Mutations in a minibinder modelled against an Actinomycetota sulfatase N-terminal domain-containing protein

The starting design was a helical minibinder of 89 residues, set against strands and loops of a sulfatase N-terminal domain-containing protein from Actinomycetota. All structures and binding effects described here were predicted by computation, and none was measured.

Target sequence, possibly one domain of the protein: MDVRFGDEQRTIETATALDAVLTEAARRQTLLFLVGDNGTMVVGVGHPTHAVLLYNPNAGRPPMHALGDATADSCELQPPLAFDGRGFFDRCAIPVDRARHAAQAFFESSGGLPSSVVWESEPVVSTAC

Starting binder sequence: MSKAEEFLSKLSESQQKQFKEFKKAVDRGEDASEVMENLLGDPFFAGAAKLEIDDPKVEEALQKVMQGLTPSKEEKDYLKEKLKELLKQ

Predicted complex (target, then binder):
Amino acid sequence: MDVRFGDEQRTIETATALDAVLTEAARRQTLLFLVGDNGTMVVGVGHPTHAVLLYNPNAGRPPMHALGDATADSCELQPPLAFDGRGFFDRCAIPVDRARHAAQAFFESSGGLPSSVVWESEPVVSTAC
Amino acid sequence: MSKAEEFLSKLSESQQKQFKEFKKAVDRGEDASEVMENLLGDPFFAGAAKLEIDDPKVEEALQKVMQGLTPSKEEKDYLKEKLKELLKQ
């Protein structure tokens, strides 16, 4: 599976290699791209407590994001839930361990959406964050 | 309602602001490339634009952006022209 973050591109073959790349990318709050057969999962990494999960299907459907535990369009998380300078509402905040588990499930299924999180197609980027 | 206004209504507040800045740069005859690249760094904007502009070359170029790839200079130029065309509809 191809993985991209910053100016880096890697091909990963194992769950251990994915975990290592997720850890390396988490040095700063950045977007990491997992390129599956039918779509790309985007993982916001590097936030100390939370992540975001996006899914970009290859054809014919809108992008999706995973819902966190919060229910409001607020931006109160500290540090801000932002990746590559793009802020996300708190309702998109996924605990880091849950996000890494979802990324591993996506990898192990060769690009299947994990059922451990709820997916939604509404806009999630905010200027307030 | 114009196609540009209809497209804006499908975007988040942040995306609307950035697309309006792109429109201002185009209307002033300024170089809109930096604003466009900032928009394309938003995976939801790229996904929305891919669905809105029914063009195979746009789809190919935006698919690269959505996968964390950088489109070629030719692809970026084509995207800029198609986004400008959307603004005028």

Binder helices 4 and 5 formed the middle of the interface. On helix 4, P43 and F44 lay against target L54, with F44 also reaching target P63, M64, H65 and V124. Binder K50 hydrogen-bonded to the backbone of target P57 and N58, and L51 rested on target R61 and P62. On helix 5, Q63 met target N58, M66 met target N56, and Q67 met target R4 and V35. Around these, the backbone of binder N38 and G41 bonded to target R86, while binder S12 and S14 touched the target's C-terminal stretch. Each variant was made from the best design so far, called the incumbent, and compared with it. All mutations were in the binder.

Variant 1 combined E to K at position 37 with Q to H at position 63, and the predicted effect was negative. E37 had made no steady contact, whereas Q63 had hydrogen-bonded to target N58. The variant could not be placed reliably on the target, so the cause remained open.

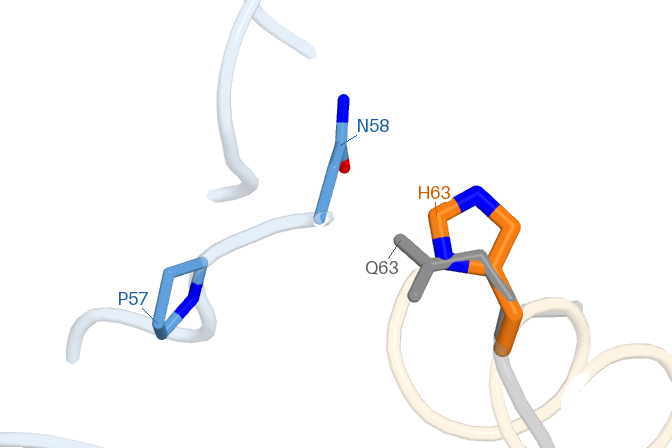
Q to H at position 63 near target P57 and N58, with the old side chain gray, the new one orange and target residues blue. Only one of the repeated predictions is pictured each time, with dashes for its possible hydrogen bonds; the discussion ignores those that don't recur across predictions.

In variant 2, K to R at position 50, predicted affinity increased. Arginine kept the hydrogen bonds to the backbone of target P57 and N58 and added A59. Its broad guanidinium group can donate to several carbonyls at once, which probably suited this loop. The backbone of binder P43 also gained a bond to target N56. This variant became the incumbent.

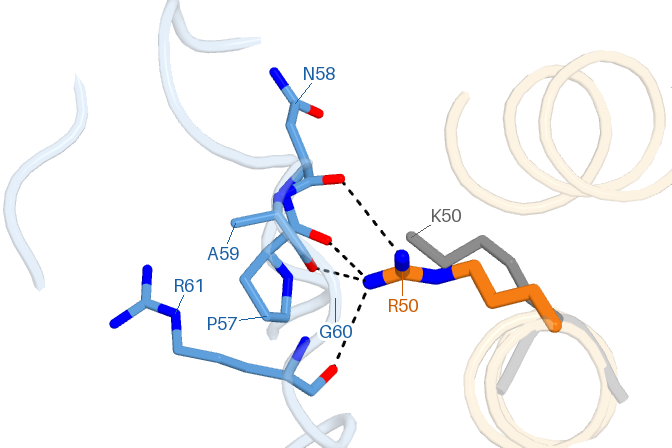
K to R at position 50 beside target P57, N58, A59, G60 and R61.

Variant 3 changed Q to E at position 15, and computed binding went down. The glutamine, on helix 2, had only grazed target V125, and the glutamate found no steady partner. Binder F44 exchanged target P63 for F88, but these small changes did not clearly explain the result.

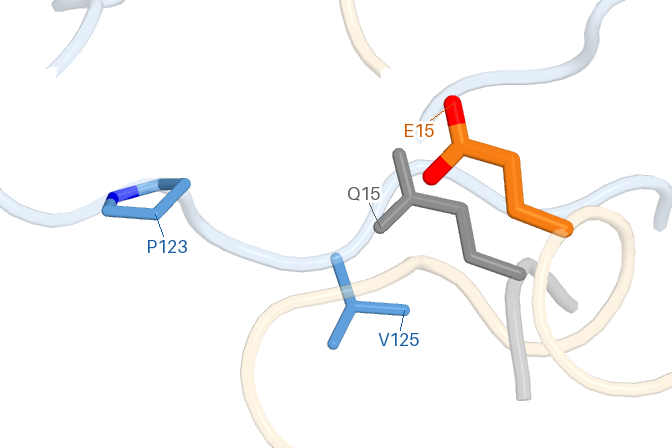
Q to E at position 15 with target P123 and V125.

Variant 4, F to N at position 44, was computed to be unfavorable. The ring had lain against target P63 and M64, while the smaller, polar asparagine only brushed S126 and T127. Binder R50 also lost its bonds to target N58 and A59. Removing nonpolar contact with nothing to replace it was a plausible cause.

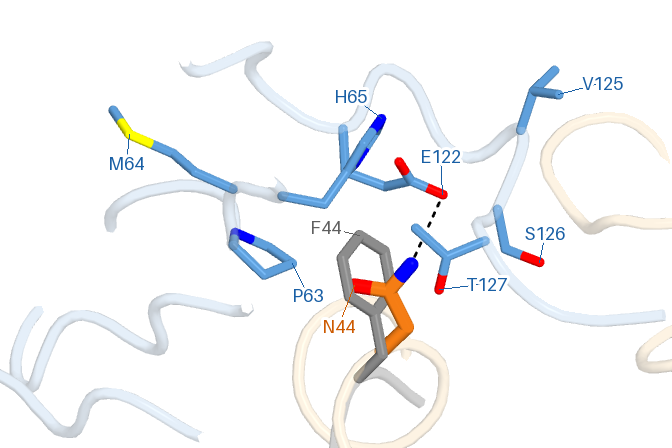
F to N at position 44 with target P63, M64, S126 and T127.

With L to V at position 51, in variant 5, predicted affinity decreased. Leucine had spanned target G60, R61 and P62, but valine reached only P62. The shorter side chain probably covered this loop less well.

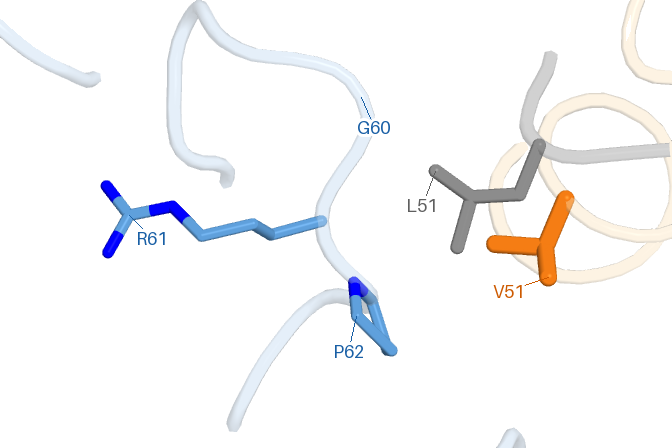
L to V at position 51 beside target G60, R61 and P62.

Variant 6 paired Q to E at position 15 with A to W at position 48, and computed binding was essentially unchanged. Position 15 still only grazed target V125. On helix 4, tryptophan settled against target P62 and P63, where alanine had scarcely reached P63. This packing may have offset the cost of E15 seen in variant 3. Neither mutation was carried forward from this variant.

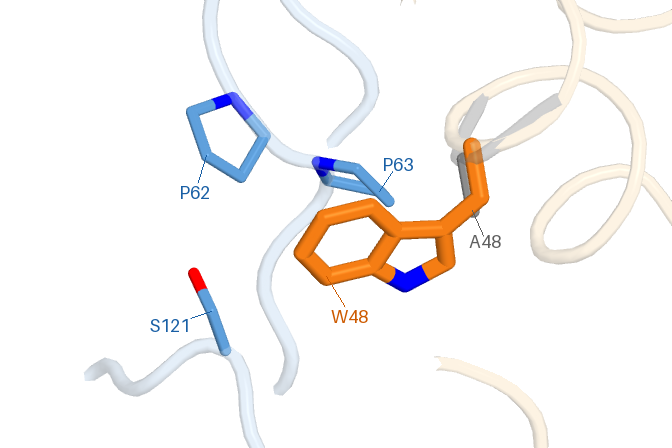
A to W at position 48 with target P62, P63 and S121.

Variant 7 carried R to M at position 50 and Q to F at position 67, and its predicted effect was strongly negative. No dependable binding arrangement emerged. Methionine could not have supplied arginine's hydrogen bonds to the target backbone, and phenylalanine may have fitted poorly beside target V35, but their effects were not separated.

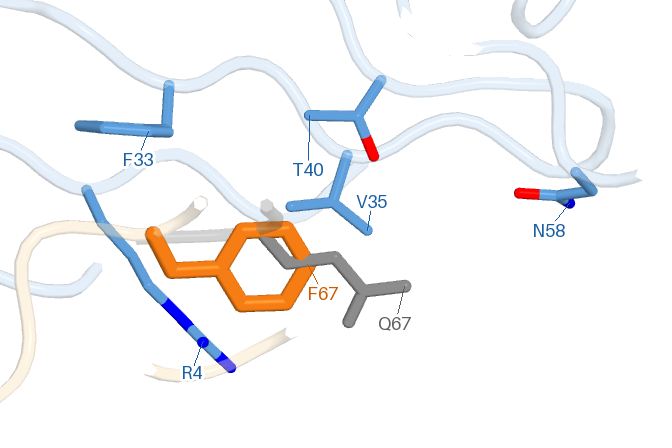
Q to F at position 67 with target R4, F33, V35 and T40.

For variant 8, P to A at position 43 and L to Y at position 51, computed binding went down sharply. P43 had sat against target L31 and F33, and L51 against target G60 to P62. Less contact at one site or excess bulk at the other could have been responsible, although the modelled complex was too uncertain to tell.

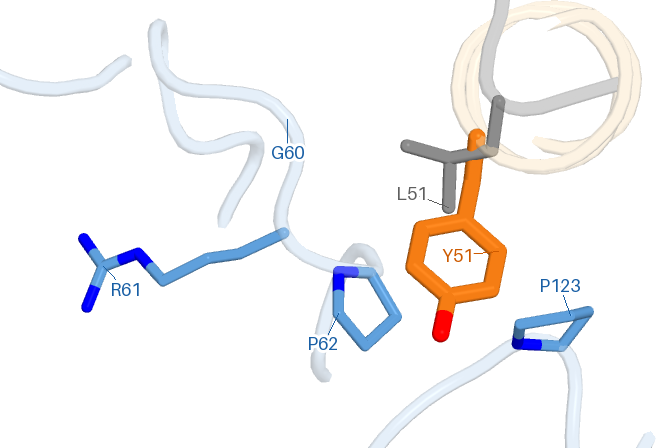
L to Y at position 51 with target G60, R61, P62 and P123.

Variant 9 introduced A to S at position 48, L to F at position 51 and V to M at position 65, and was computed to be unfavorable. Positions 48 and 65 remained in marginal contact. F51 retained only target R61, and neighboring binder R50 lost its bonds to target P57 and A59. This suggested a poorer fit along the loop, without isolating any mutation.

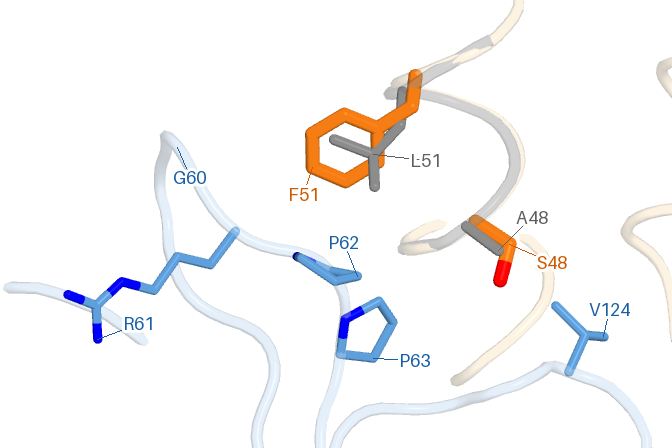
L to F at position 51 and A to S at position 48 with target G60, R61, P62 and P63.

In variant 10, P to A at position 43 with F to I at position 44, predicted affinity decreased greatly. Alanine gave up the packing on target L31 and F33, and isoleucine lay against target L54 instead of P63 and M64. The binder shifted, losing hydrogen bonds from N38 to target R86 and from R50 to target N58 and A59. The original pair apparently helped set the binder's overall placement.

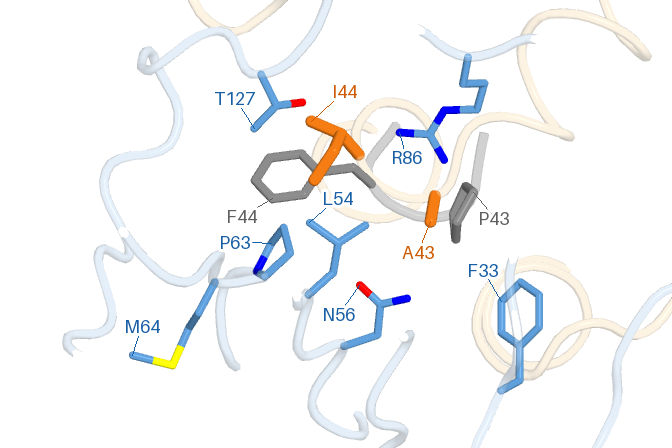
F to I at position 44 and P to A at position 43 with target F33, L54, N56, P63 and M64.

Variant 11 joined S to A at position 14 with R to H at position 50, and the predicted effect was negative. Alanine stayed against target T127 but lacked the hydroxyl that had bonded to it. Histidine only skimmed target P57, G60 and R61, probably being too short to reproduce arginine's backbone bonds. Either loss could have mattered.

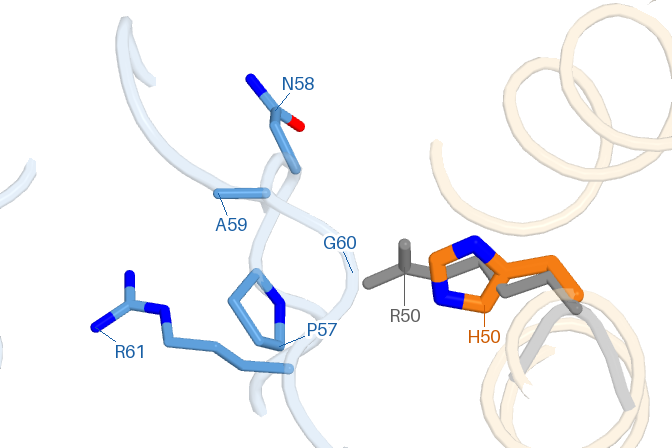
R to H at position 50 beside the target segment from P57 to R61.

Variant 12 changed K to Q at position 10, M to L at position 66 and Q to F at position 67, and was computed to be highly unfavorable. K10 had hardly reached target P123, while M66 and Q67 had rested on target N56 and V35, respectively. The new contacts could not be assigned with confidence. F67 was shared with variant 7, making it a suspect, though it was not tested alone.

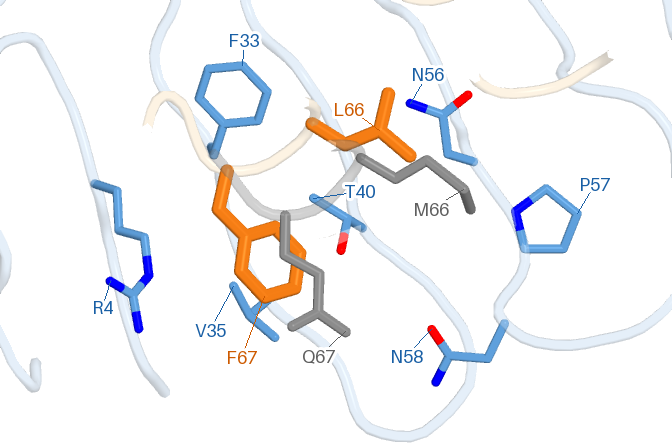
Q to F at position 67 and M to L at position 66 with target R4, F33, V35 and N56.

Variant 13 combined P to Q at position 43, L to V at position 51 and M to L at position 66, with a roughly neutral predicted effect. Q43 lay along target F33 and L54 and bonded to target N56 through its side chain. L66 kept the packing on N56 and added a bond from its backbone, while V51 touched only target R61. Gains at 43 or 66 may have balanced the cost of valine. The incumbent was retained.

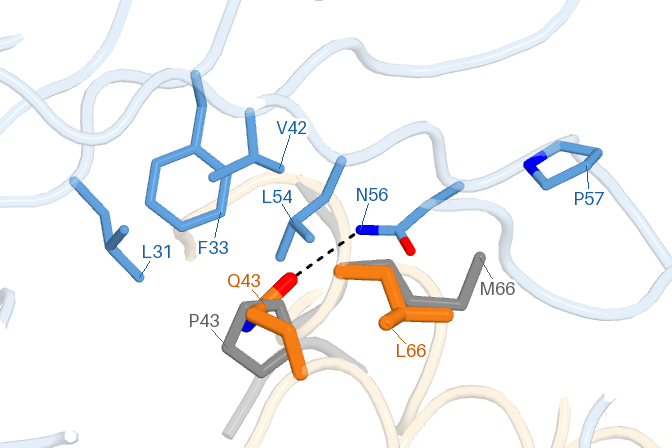
P to Q at position 43 and M to L at position 66 with target L31, F33, L54 and N56.

With N to D at position 38, D to N at position 42 and F to D at position 44, computed binding went down steeply in variant 14. N38 and D42 had both contacted target R86, and F44 had covered target P63 and M64. No trustworthy placement was found. A carboxylate on that largely nonpolar patch would be expected to be costly, but the changes near R86 may also have contributed.

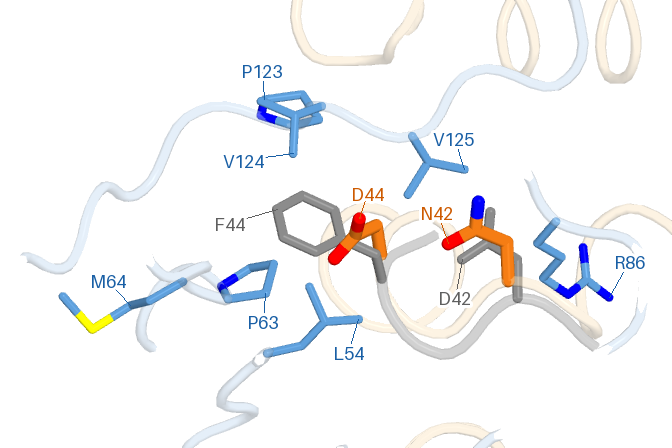
F to D at position 44 and D to N at position 42, overlaid on the earlier design's pose, with target L54, P63, M64 and R86.

Variant 15, M to Y at position 66, had a strongly negative predicted effect. Tyrosine still lay against target N56, but binder P43 lost its contacts with target F33 and N56, and R50 lost its bond to target N58. The rigid ring probably disturbed the seating of neighboring helix 4.

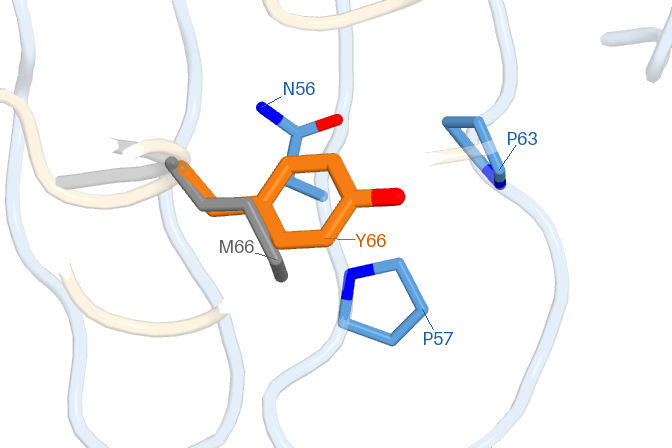
M to Y at position 66 with target N56, P57 and P63.

Variant 16 carried S to A at position 12, N to V at position 38 and L to N at position 69, and predicted affinity decreased. Position 12 traded a bond to the backbone of target V125 for a backbone-to-backbone bond with P123. V38 kept its backbone bond to target R86, and N69 added a hydrogen bond to target R4. The contacts offered no clear explanation.

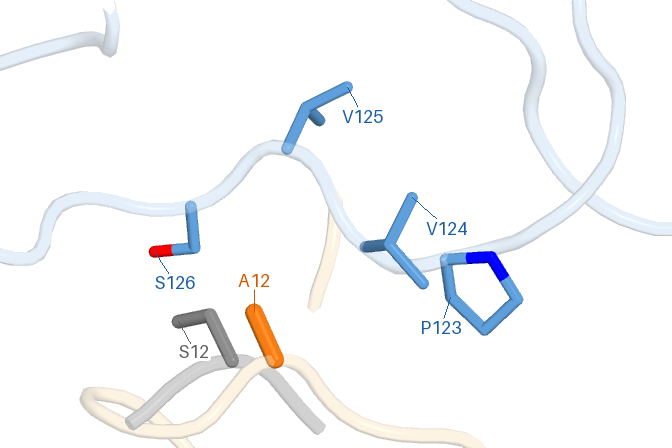
S to A at position 12 with target P123, V124, V125 and S126.

Variant 17 brought together P to Q at position 43, F to N at position 44 and A to W at position 48, and computed binding went up. Q43 left target L31, lay along F33 and L54, and bonded to N56. N44 made only glancing contacts, but W48 covered target P62 and P63. Aromatic rings stack well on prolines, so tryptophan may have replaced the packing lost with F44, although no mutation could be credited individually. This variant became the incumbent.

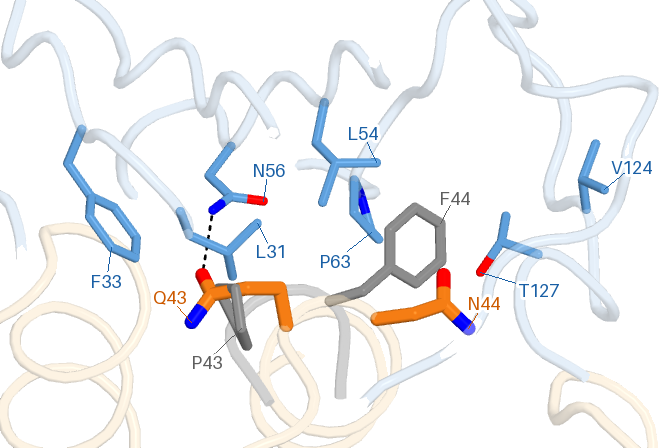
F to N at position 44 and P to Q at position 43 with target F33, L54, N56 and P63.

Variant 18, Q to E at position 15 with M to L at position 66, was computed to be favorable. Where glutamine had only brushed target V125 and A128, glutamate hydrogen-bonded to S126, a partner it had lacked in variants 3 and 6. Leucine preserved methionine's contacts with target N56, and binder K10 gained packing on target P123. The new bond may have helped, but so may leucine's fit. Both mutations passed into the new incumbent.

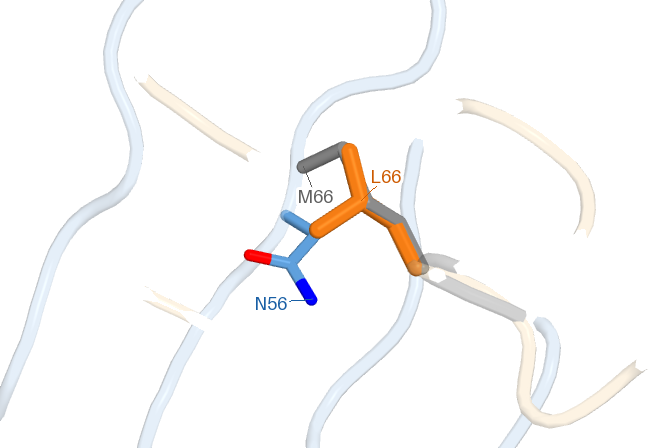
M to L at position 66 beside target N56.

In variant 19, Q to P at position 43 with L to N at position 66, predicted affinity decreased markedly. Proline returned to target L31 and F33, and N66 still touched target N56, but neither position now hydrogen-bonded to it. Binder E15 lost its bond to target S126, and R50 exchanged target R61 for N58. Since earlier incumbents had contained P43, the polar replacement at 66 or the changed surroundings of proline seemed likelier causes than proline itself.

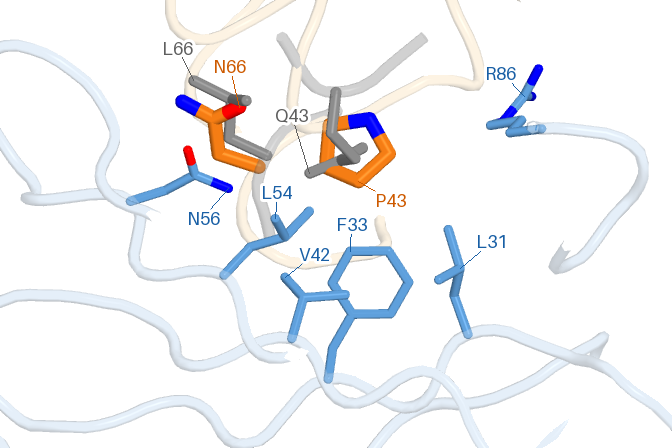
Q to P at position 43 and L to N at position 66 with target L31, F33, L54 and N56.

The best design overall was variant 18, with a confidently modelled interface and computed binding far above that of the start. It differed from the starting design by E15, Q43, N44, W48, R50 and L66.

Final binder sequence: MSKAEEFLSKLSESEQKQFKEFKKAVDRGEDASEVMENLLGDQNFAGWARLEIDDPKVEEALQKVLQGLTPSKEEKDYLKEKLKELLKQ

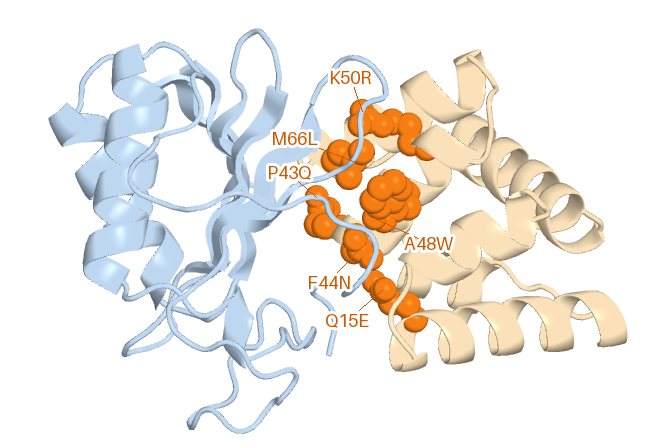
The whole final complex, with the target pale blue, the binder pale orange and side chains that differ from the start as orange spheres.

The predictions favored a binder whose helices 4 and 5 followed the target segment from N56 to P63. The clearest preference was for arginine at binder position 50, a long hydrogen-bond donor directed at the target backbone. Beside it, the favored design had leucine at 51 across target G60 to P62 and an aromatic ring on target P63, supplied first by F44 and later by W48. Around target N56, the preferred combination was glutamine at 43, which also lay on target F33 and L54, and a nonpolar, nonaromatic side chain such as leucine at 66. Binder Q63 and Q67 maintained contacts with target N58, R4 and V35, the backbone at 38 and 41 held target R86, and E15 and N44 offered polar partners to target S126.

The predictions disfavored tyrosine at 66, as well as valine at 51 or loss of the ring at 44 without compensating changes. Combinations containing aromatics at 51 or 67, alanine at 43, aspartate at 44, methionine or histidine at 50, or asparagine at 66 also fared poorly, though the individual effects were not isolated. E15 and N44 were each computed to be unfavorable alone, so the predictions supported them only in combination with other changes.